Interviewer: The minibinder covers a surface made mostly of strands on the head-tail adaptor protein from Phyllobacteriaceae.

The target sequence is MAREPVDPGRLRTQFALQQLSAAPDAHGGFTEVWTHVAFVWGVVEATGPSEPVRAGDAEPVIARTIVLRADPRVQPAMRLIAGTERFIVGTVHDPDMTGRFLECRVETEVPA

The starting binder is SLERAMQLIFTEMLMEMLKKPGKAEKNLEFLLEKEEGKKFLRELAKRTKDEIMREIAKMFLDQPERARESVQGDKQDREDFFAFLKAKRKALQ

In silico complex, binder last:
């Protein structure tokens, strides 16, 4: 199917972008912490009938698509947070080859 | 609650700095250099369940140059930060 052009007016959800970092612990080793990077605008795409759902995982994982305004700081393995939803970035690509947007495949955690 | 009140105080201080970045000196001095401000940030980071606000407080504690950039630097980043804080203040009130 031909991809629809991205409508920048739909990018009305704000995400906090976070990076995983190593921080010293009290025992001479390191622990992983999230650190704030920036706020970015985008939208979580509507879930379609063909959206994959992973079964059998010990922890539920739901794959979603998030379209963001282009920002070179967005990379795989980072986290996007909107309200109570947390999304781990899997892949990032330019959906229309204009350099204005990023399309991210992300995985969510079931809310607590 | 105390945690909610601390988030509101931090949000208001950040919004003041973002609205007038050339006049941010008093709030930056308090948050980055004064022991009372650092104690406030440590307590907020310890108490809050809001992962975004916690990591911003930690940025002010651990990365003061990045904290200054967040309120005095790139115009688009500052506008986006202000938009987040405005929505956060509304949710806290």
């Amino acid at each position: 199917m031909a991809r629809e052009p991205v409508d920048p007016g739909r990018l009305r959800t704000q995400f906090a972008l976070q990076q995983l970092s190593a921080a010293p612990d009290a025992h001479g080793g390191f622990t992983e912490v999230w650190t704030h990077v920036a706020f970015v605008w985008g939208v979580v795409e509507a879930t379609g009938p063909s959206e994959p759902v992973r079964a059998g995982d010990a922890e539920p994982v739901i794959a979603r698509t998030i379209v963001l305004r282009a920002d070179p700081r967005v990379q795989p393995a980072m986290r996007l947070i909107a309200g109570t939803e947390r999304f781990i970035v899997g892949t990032v690509h330019d959906p229309d080859m204009t350099g204005r947007f990023l399309e991210c495949r992300v995985e969510t955690e079931v809310p607590a | 609650s105390l945690e909610r009140a601390m988030q509101l105080i931090f949000t208001e201080m950040l919004m003041e700095m973002l609205k007038k970045p050339g006049k941010a000196e008093k709030n930056l001095e308090f948050l980055l250099e004064k022991e009372e401000g650092k104690k406030f940030l440590r307590e907020l980071a310890k108490r809050t369940k809001d992962e975004i606000m916690r990591e911003i407080a930690k940025m002010f504690l651990d990365q003061p140059e990045r904290a200054r950039e967040s309120v005095q630097g790139d115009k688009q980043d500052r506008e986006d930060f202000f938009a987040f804080l405005k929505a956060k203040r509304k949710a806290l009130q």

How do they meet?

Designer: Binder helices 4, 5 and 6 cover a nonpolar patch at target A16, F39 and I81, the strand around target H36, and several arginines. All structures and outcomes here are computed predictions, untested by experiment.

Interviewer: What does E51T+D62Y do?

Designer: It is predicted to improve binding greatly and becomes the parent sequence. In helix 4, position 51 trades salt bridges with target R79 and R86 for packing against target I81. Y62 reaches target A23, P24 and V33, where aspartate had no lasting contact. Covering that nonpolar patch plausibly helps, though neither mutation is isolated.

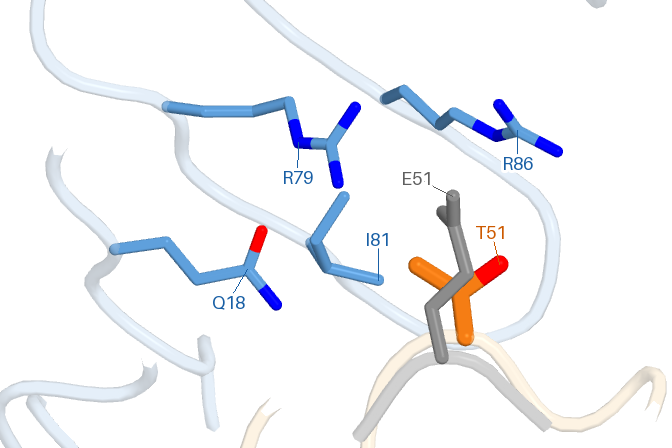
E51T near target Q18, R79, I81 and R86, with the old side chain gray, the new orange and target residues blue. These views use one predicted model apiece and draw its polar contacts as dashes; the description keeps to bonds found in a majority of the models.

Interviewer: And I56Y+Q63H?

Designer: This variant is predicted to impair binding severely. Position 56 still touches target H36, while loop position 63 keeps target T35 but loses S21. These modest changes leave the large effect unexplained.

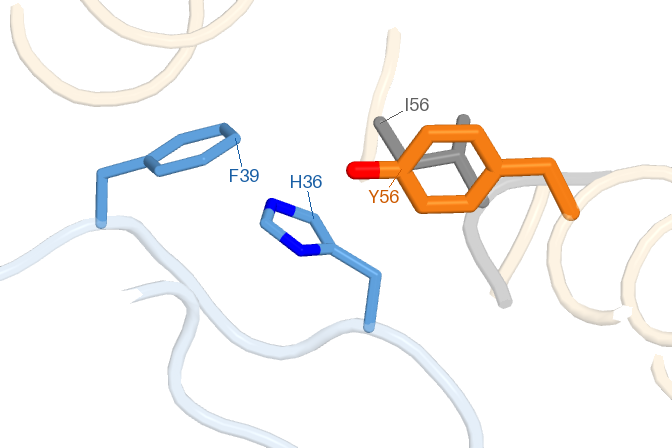
I56Y beside target H36 and F39.

Interviewer: What about Y62L+F84K?

Designer: The pair is predicted to diminish binding sharply, and no reliable pose emerges. It removes the rings lying against target A23, P24, V33 and F39, so lost aromatic packing is a possible cause.

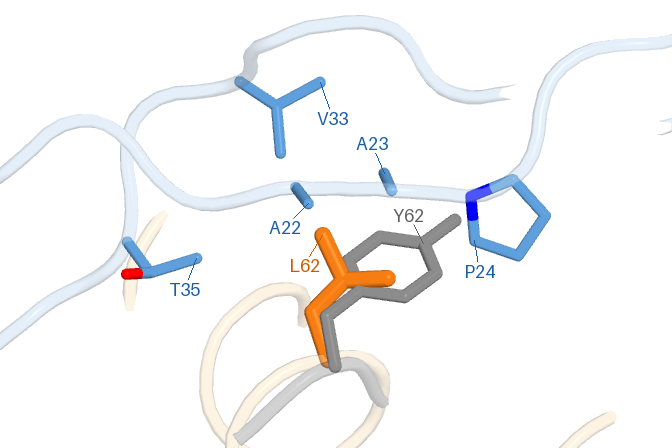
Y62L overlaid on the parent sequence's pose, near target A23, P24 and V33.

Interviewer: How does E55D+F84L fare?

Designer: It is predicted to impair binding greatly. E55 had a salt bridge to target R79 and a backbone hydrogen bond to target H36, while F84 in helix 6 touched target F39. The binder shifts, and neither smaller replacement holds a contact, despite similar chemistry.

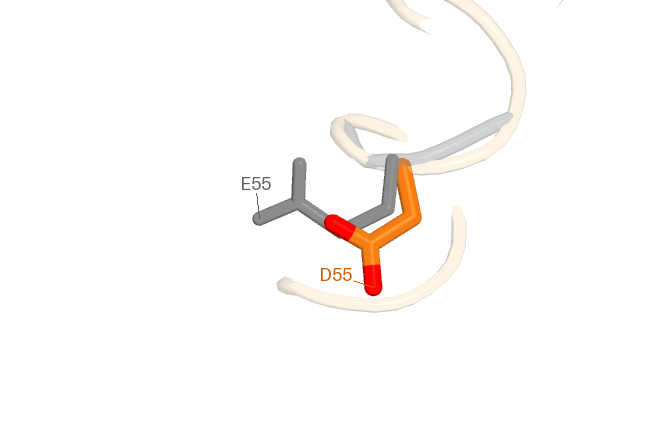
E55D, with the old binder overlaid on the new pose.

Interviewer: And D77P+F84K?

Designer: This too is predicted to diminish binding greatly. The binder sits differently, without D77's salt bridge to target R73 or F84's packing against target F39. Proline may also distort helix 6.

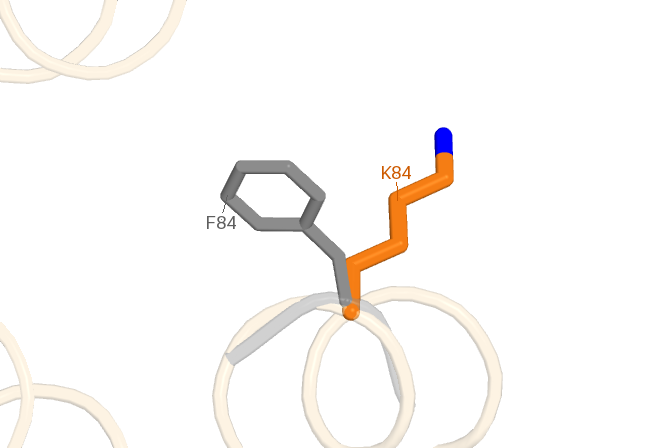
F84K, with the old binder superimposed on the new pose.

Interviewer: What happens with T51E+I52A?

Designer: It is predicted to impair binding. E51 regains its salt bridges, but alanine only grazes the patch that I52 covered at target A16, F39 and I81. Charge pairing apparently cannot replace that nonpolar bulk.

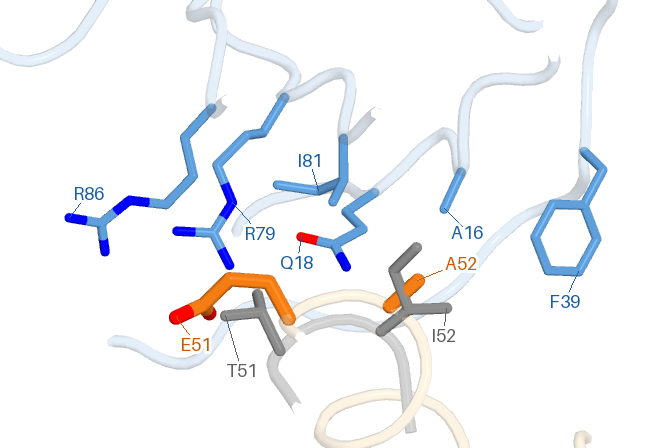
T51E+I52A near target A16, F39, R79, I81 and R86.

Interviewer: What about D77Q+D80T?

Designer: Together they are predicted to impair binding severely, leaving the pose uncertain. D77 paired with target R73, and D80 hydrogen-bonded to target Q14 and W41, so these polar links may help position helix 6.

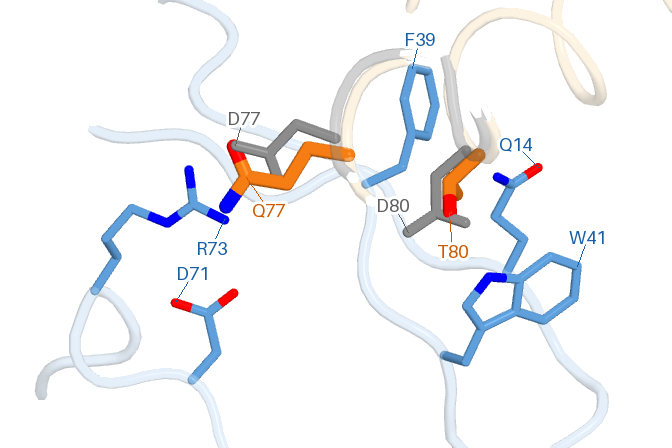
D77Q+D80T overlaid on the parent sequence's pose, near target Q14, W41 and R73.

Interviewer: And R66S+D80F?

Designer: The variant is predicted to diminish binding greatly and cannot be placed reliably. R66 in helix 5 hydrogen-bonded to target T35 and the target H36 backbone. Serine probably lacks that reach, and phenylalanine's ring cannot reproduce D80's hydrogen bond to target W41.

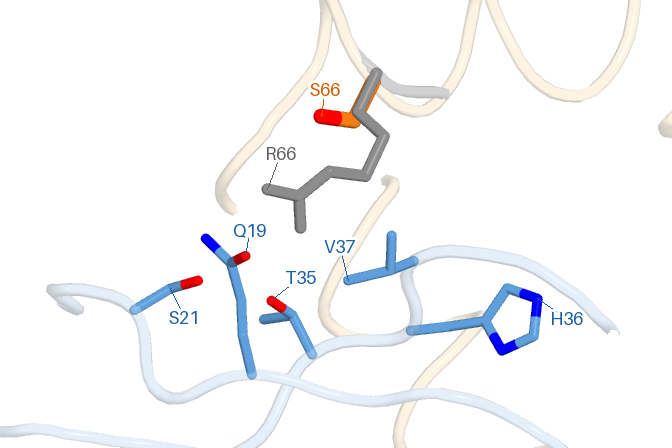
R66S overlaid on the parent sequence's pose, near target T35, H36 and V37.

Interviewer: What does E55G+K58N do?

Designer: It is predicted to boost binding and becomes the parent sequence. Glycine gives up E55's packing and salt bridge but keeps the backbone hydrogen bond with target H36. N58 retains contact with target V33, adds target T35 and hydrogen-bonds to the target W34 backbone. Shorter side chains may let helix 4 settle against the strand, though their contributions cannot be separated.

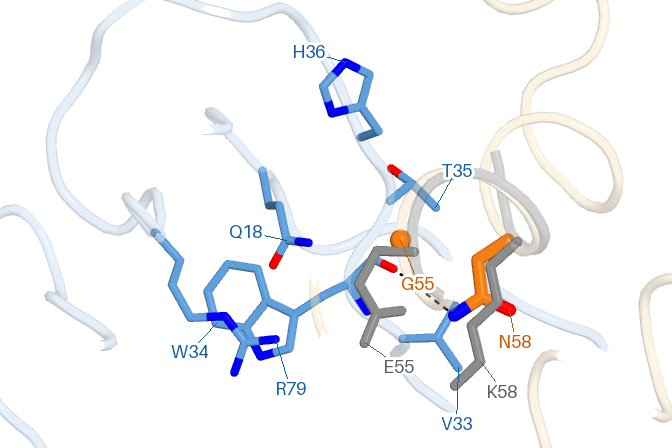
E55G+K58N beside target V33, W34, T35 and H36.

Interviewer: How about T51E+R66I?

Designer: Predicted binding is about the same, so the parent sequence stays. E51 adds salt bridges to target R79 and R86, while I66 loses arginine's hydrogen bonds and merely brushes the strand. The effects may cancel, or both be small.

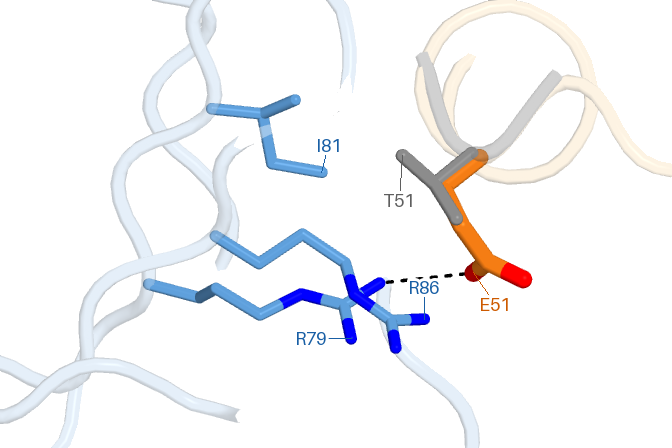
T51E near target R79, I81 and R86.

Interviewer: And N58I+R66Y?

Designer: It is predicted to leave binding essentially unchanged. I58 still lies against target V33 and T35 but loses the bond to target W34, and Y66 makes no stable contact. The hydrogen bonds from both positions seem dispensable here.

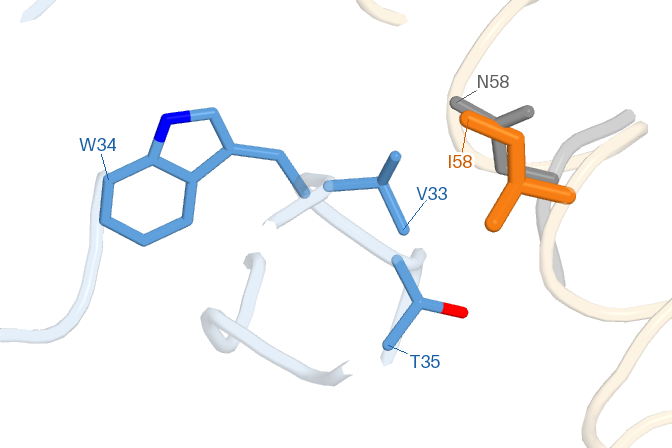
N58I beside target V33, W34 and T35.

Interviewer: What of M59Q+F84Y?

Designer: Little change in binding is predicted. Q59 keeps methionine's contact with target H36 and adds a bond to its backbone, while R66 loses its hydrogen bonds. Y84 still rests on target F39, consistent with either aromatic ring serving there.

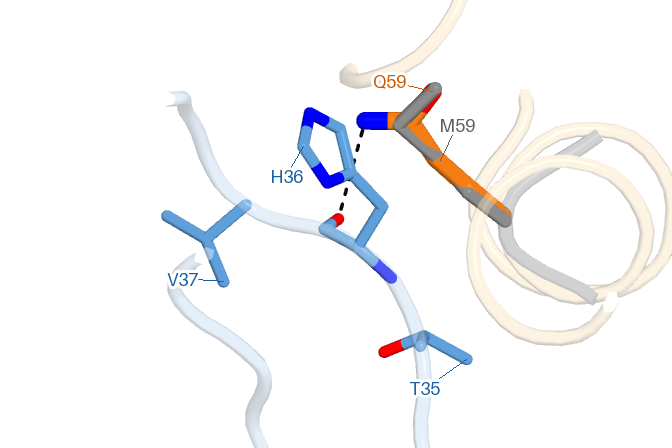
M59Q beside target T35, H36 and V37.

Interviewer: And G55S+D80N?

Designer: Predicted binding holds level. Serine keeps the backbone bond and adds a hydrogen bond to target Q18. N80 preserves the bonds to target Q14 and W41 and adds one to the target F39 backbone, suggesting that position 80 needs no charge.

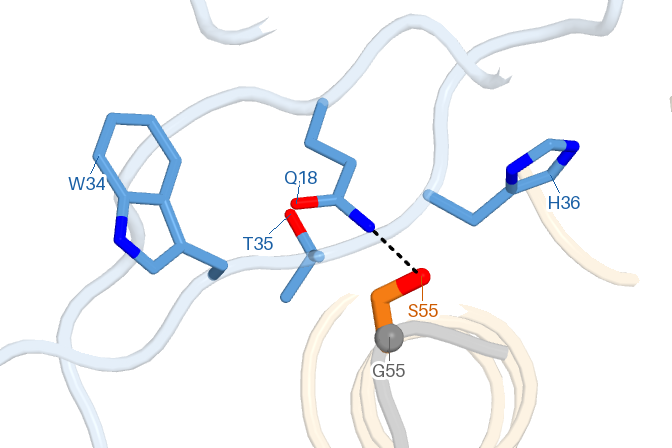
G55S near target Q18, T35 and H36.

Interviewer: How does I52Y+Y62V fare?

Designer: It is predicted to bind about as well as the parent sequence. Y52 extends isoleucine's packing to target A82 and G83, while V62 keeps target A23 but loses P24 and V33. A gain at one patch may offset a loss at the other.

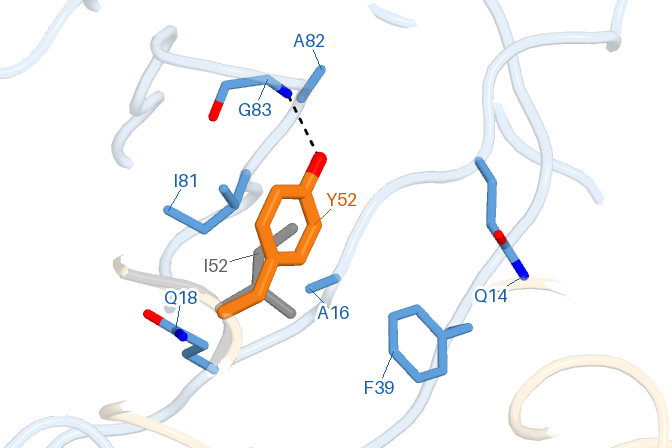
I52Y near target A16, F39, I81, A82 and G83.

Interviewer: What about G55Q+Q63F?

Designer: This pair is predicted to diminish binding. Q55 adds packing along the strand, but F63 loses the hydrogen bond to target S21, and binder T51 loses its backbone bond to target Q18. Bulk at 55 or lost polarity at 63 could be responsible.

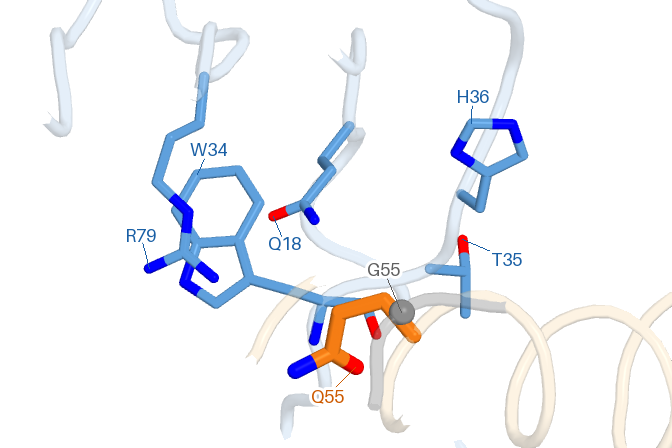
G55Q near target Q18, W34, T35 and H36.

Interviewer: And T51E+D80N?

Designer: No real change in binding is predicted. E51 restores the salt bridges to target R79 and R86, and N80 retains aspartate's hydrogen bonds. The bridges may earn little because charged groups must shed water to pair.

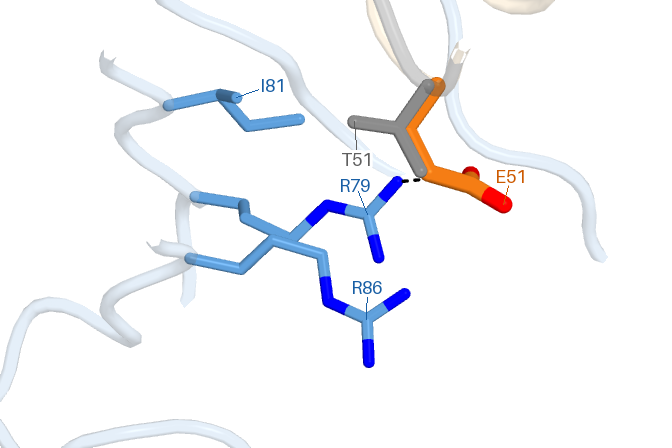
T51E beside target R79, I81 and R86.

Interviewer: What does T51E+F81T do?

Designer: Again, predicted binding stays about level. The same salt bridges form, and T81 in helix 6 still touches target F39, so a ring seems optional at 81.

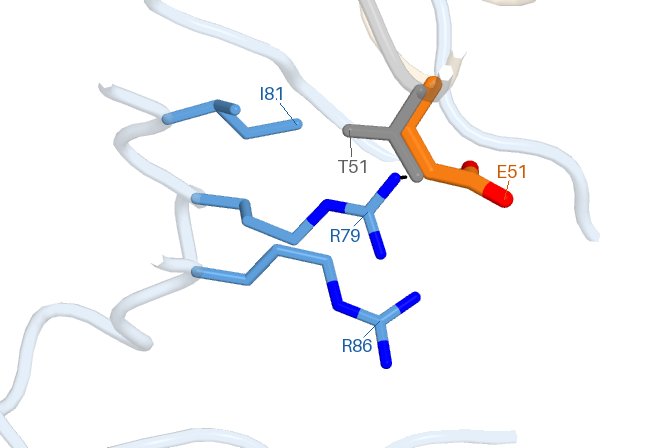
T51E with target R79, I81 and R86.

Interviewer: Which variant ranks best overall?

Designer: The one carrying E51T+E55G+K58N+D62Y, which is predicted to improve binding greatly over the start and has a confidently modelled interface.

Its sequence is SLERAMQLIFTEMLMEMLKKPGKAEKNLEFLLEKEEGKKFLRELAKRTKDTIMRGIANMFLYQPERARESVQGDKQDREDFFAFLKAKRKALQ

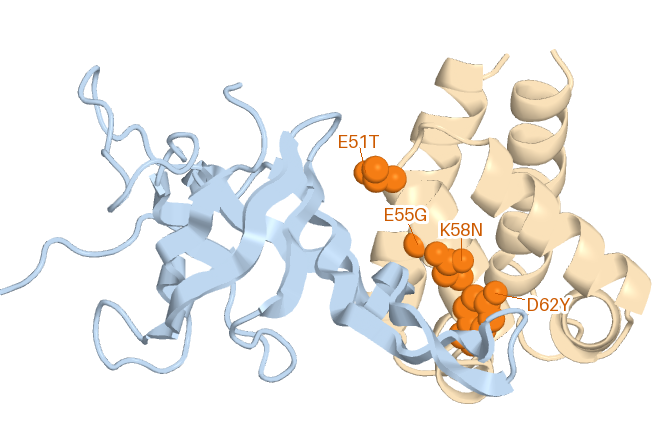
The final complex, with the target pale blue, the binder pale orange and side chains differing from the start as orange spheres.

Interviewer: So what does this target want from a binder?

Designer: Since the mutations come in pairs, these are inferences. The predictions favor covering three nonpolar spots: a large hydrophobic residue at 52 against target A16, F39 and I81, tyrosine at 62 against target A23, P24 and V33, and an aromatic ring at 84 against target F39.

They also favor glycine or serine at 55, where the backbone bonds to target H36, glutamine at 63 near target S21, aspartate at 77 facing target R73, and aspartate or asparagine at 80 beside target W41. Positions 51, 58, 59, 66 and 81 appear more tolerant, and extra salt bridges from 51 bring no evident gain. The predictions argue against shrinking 52 to alanine, removing the ring at 84, or stripping helix 6 of its polar links.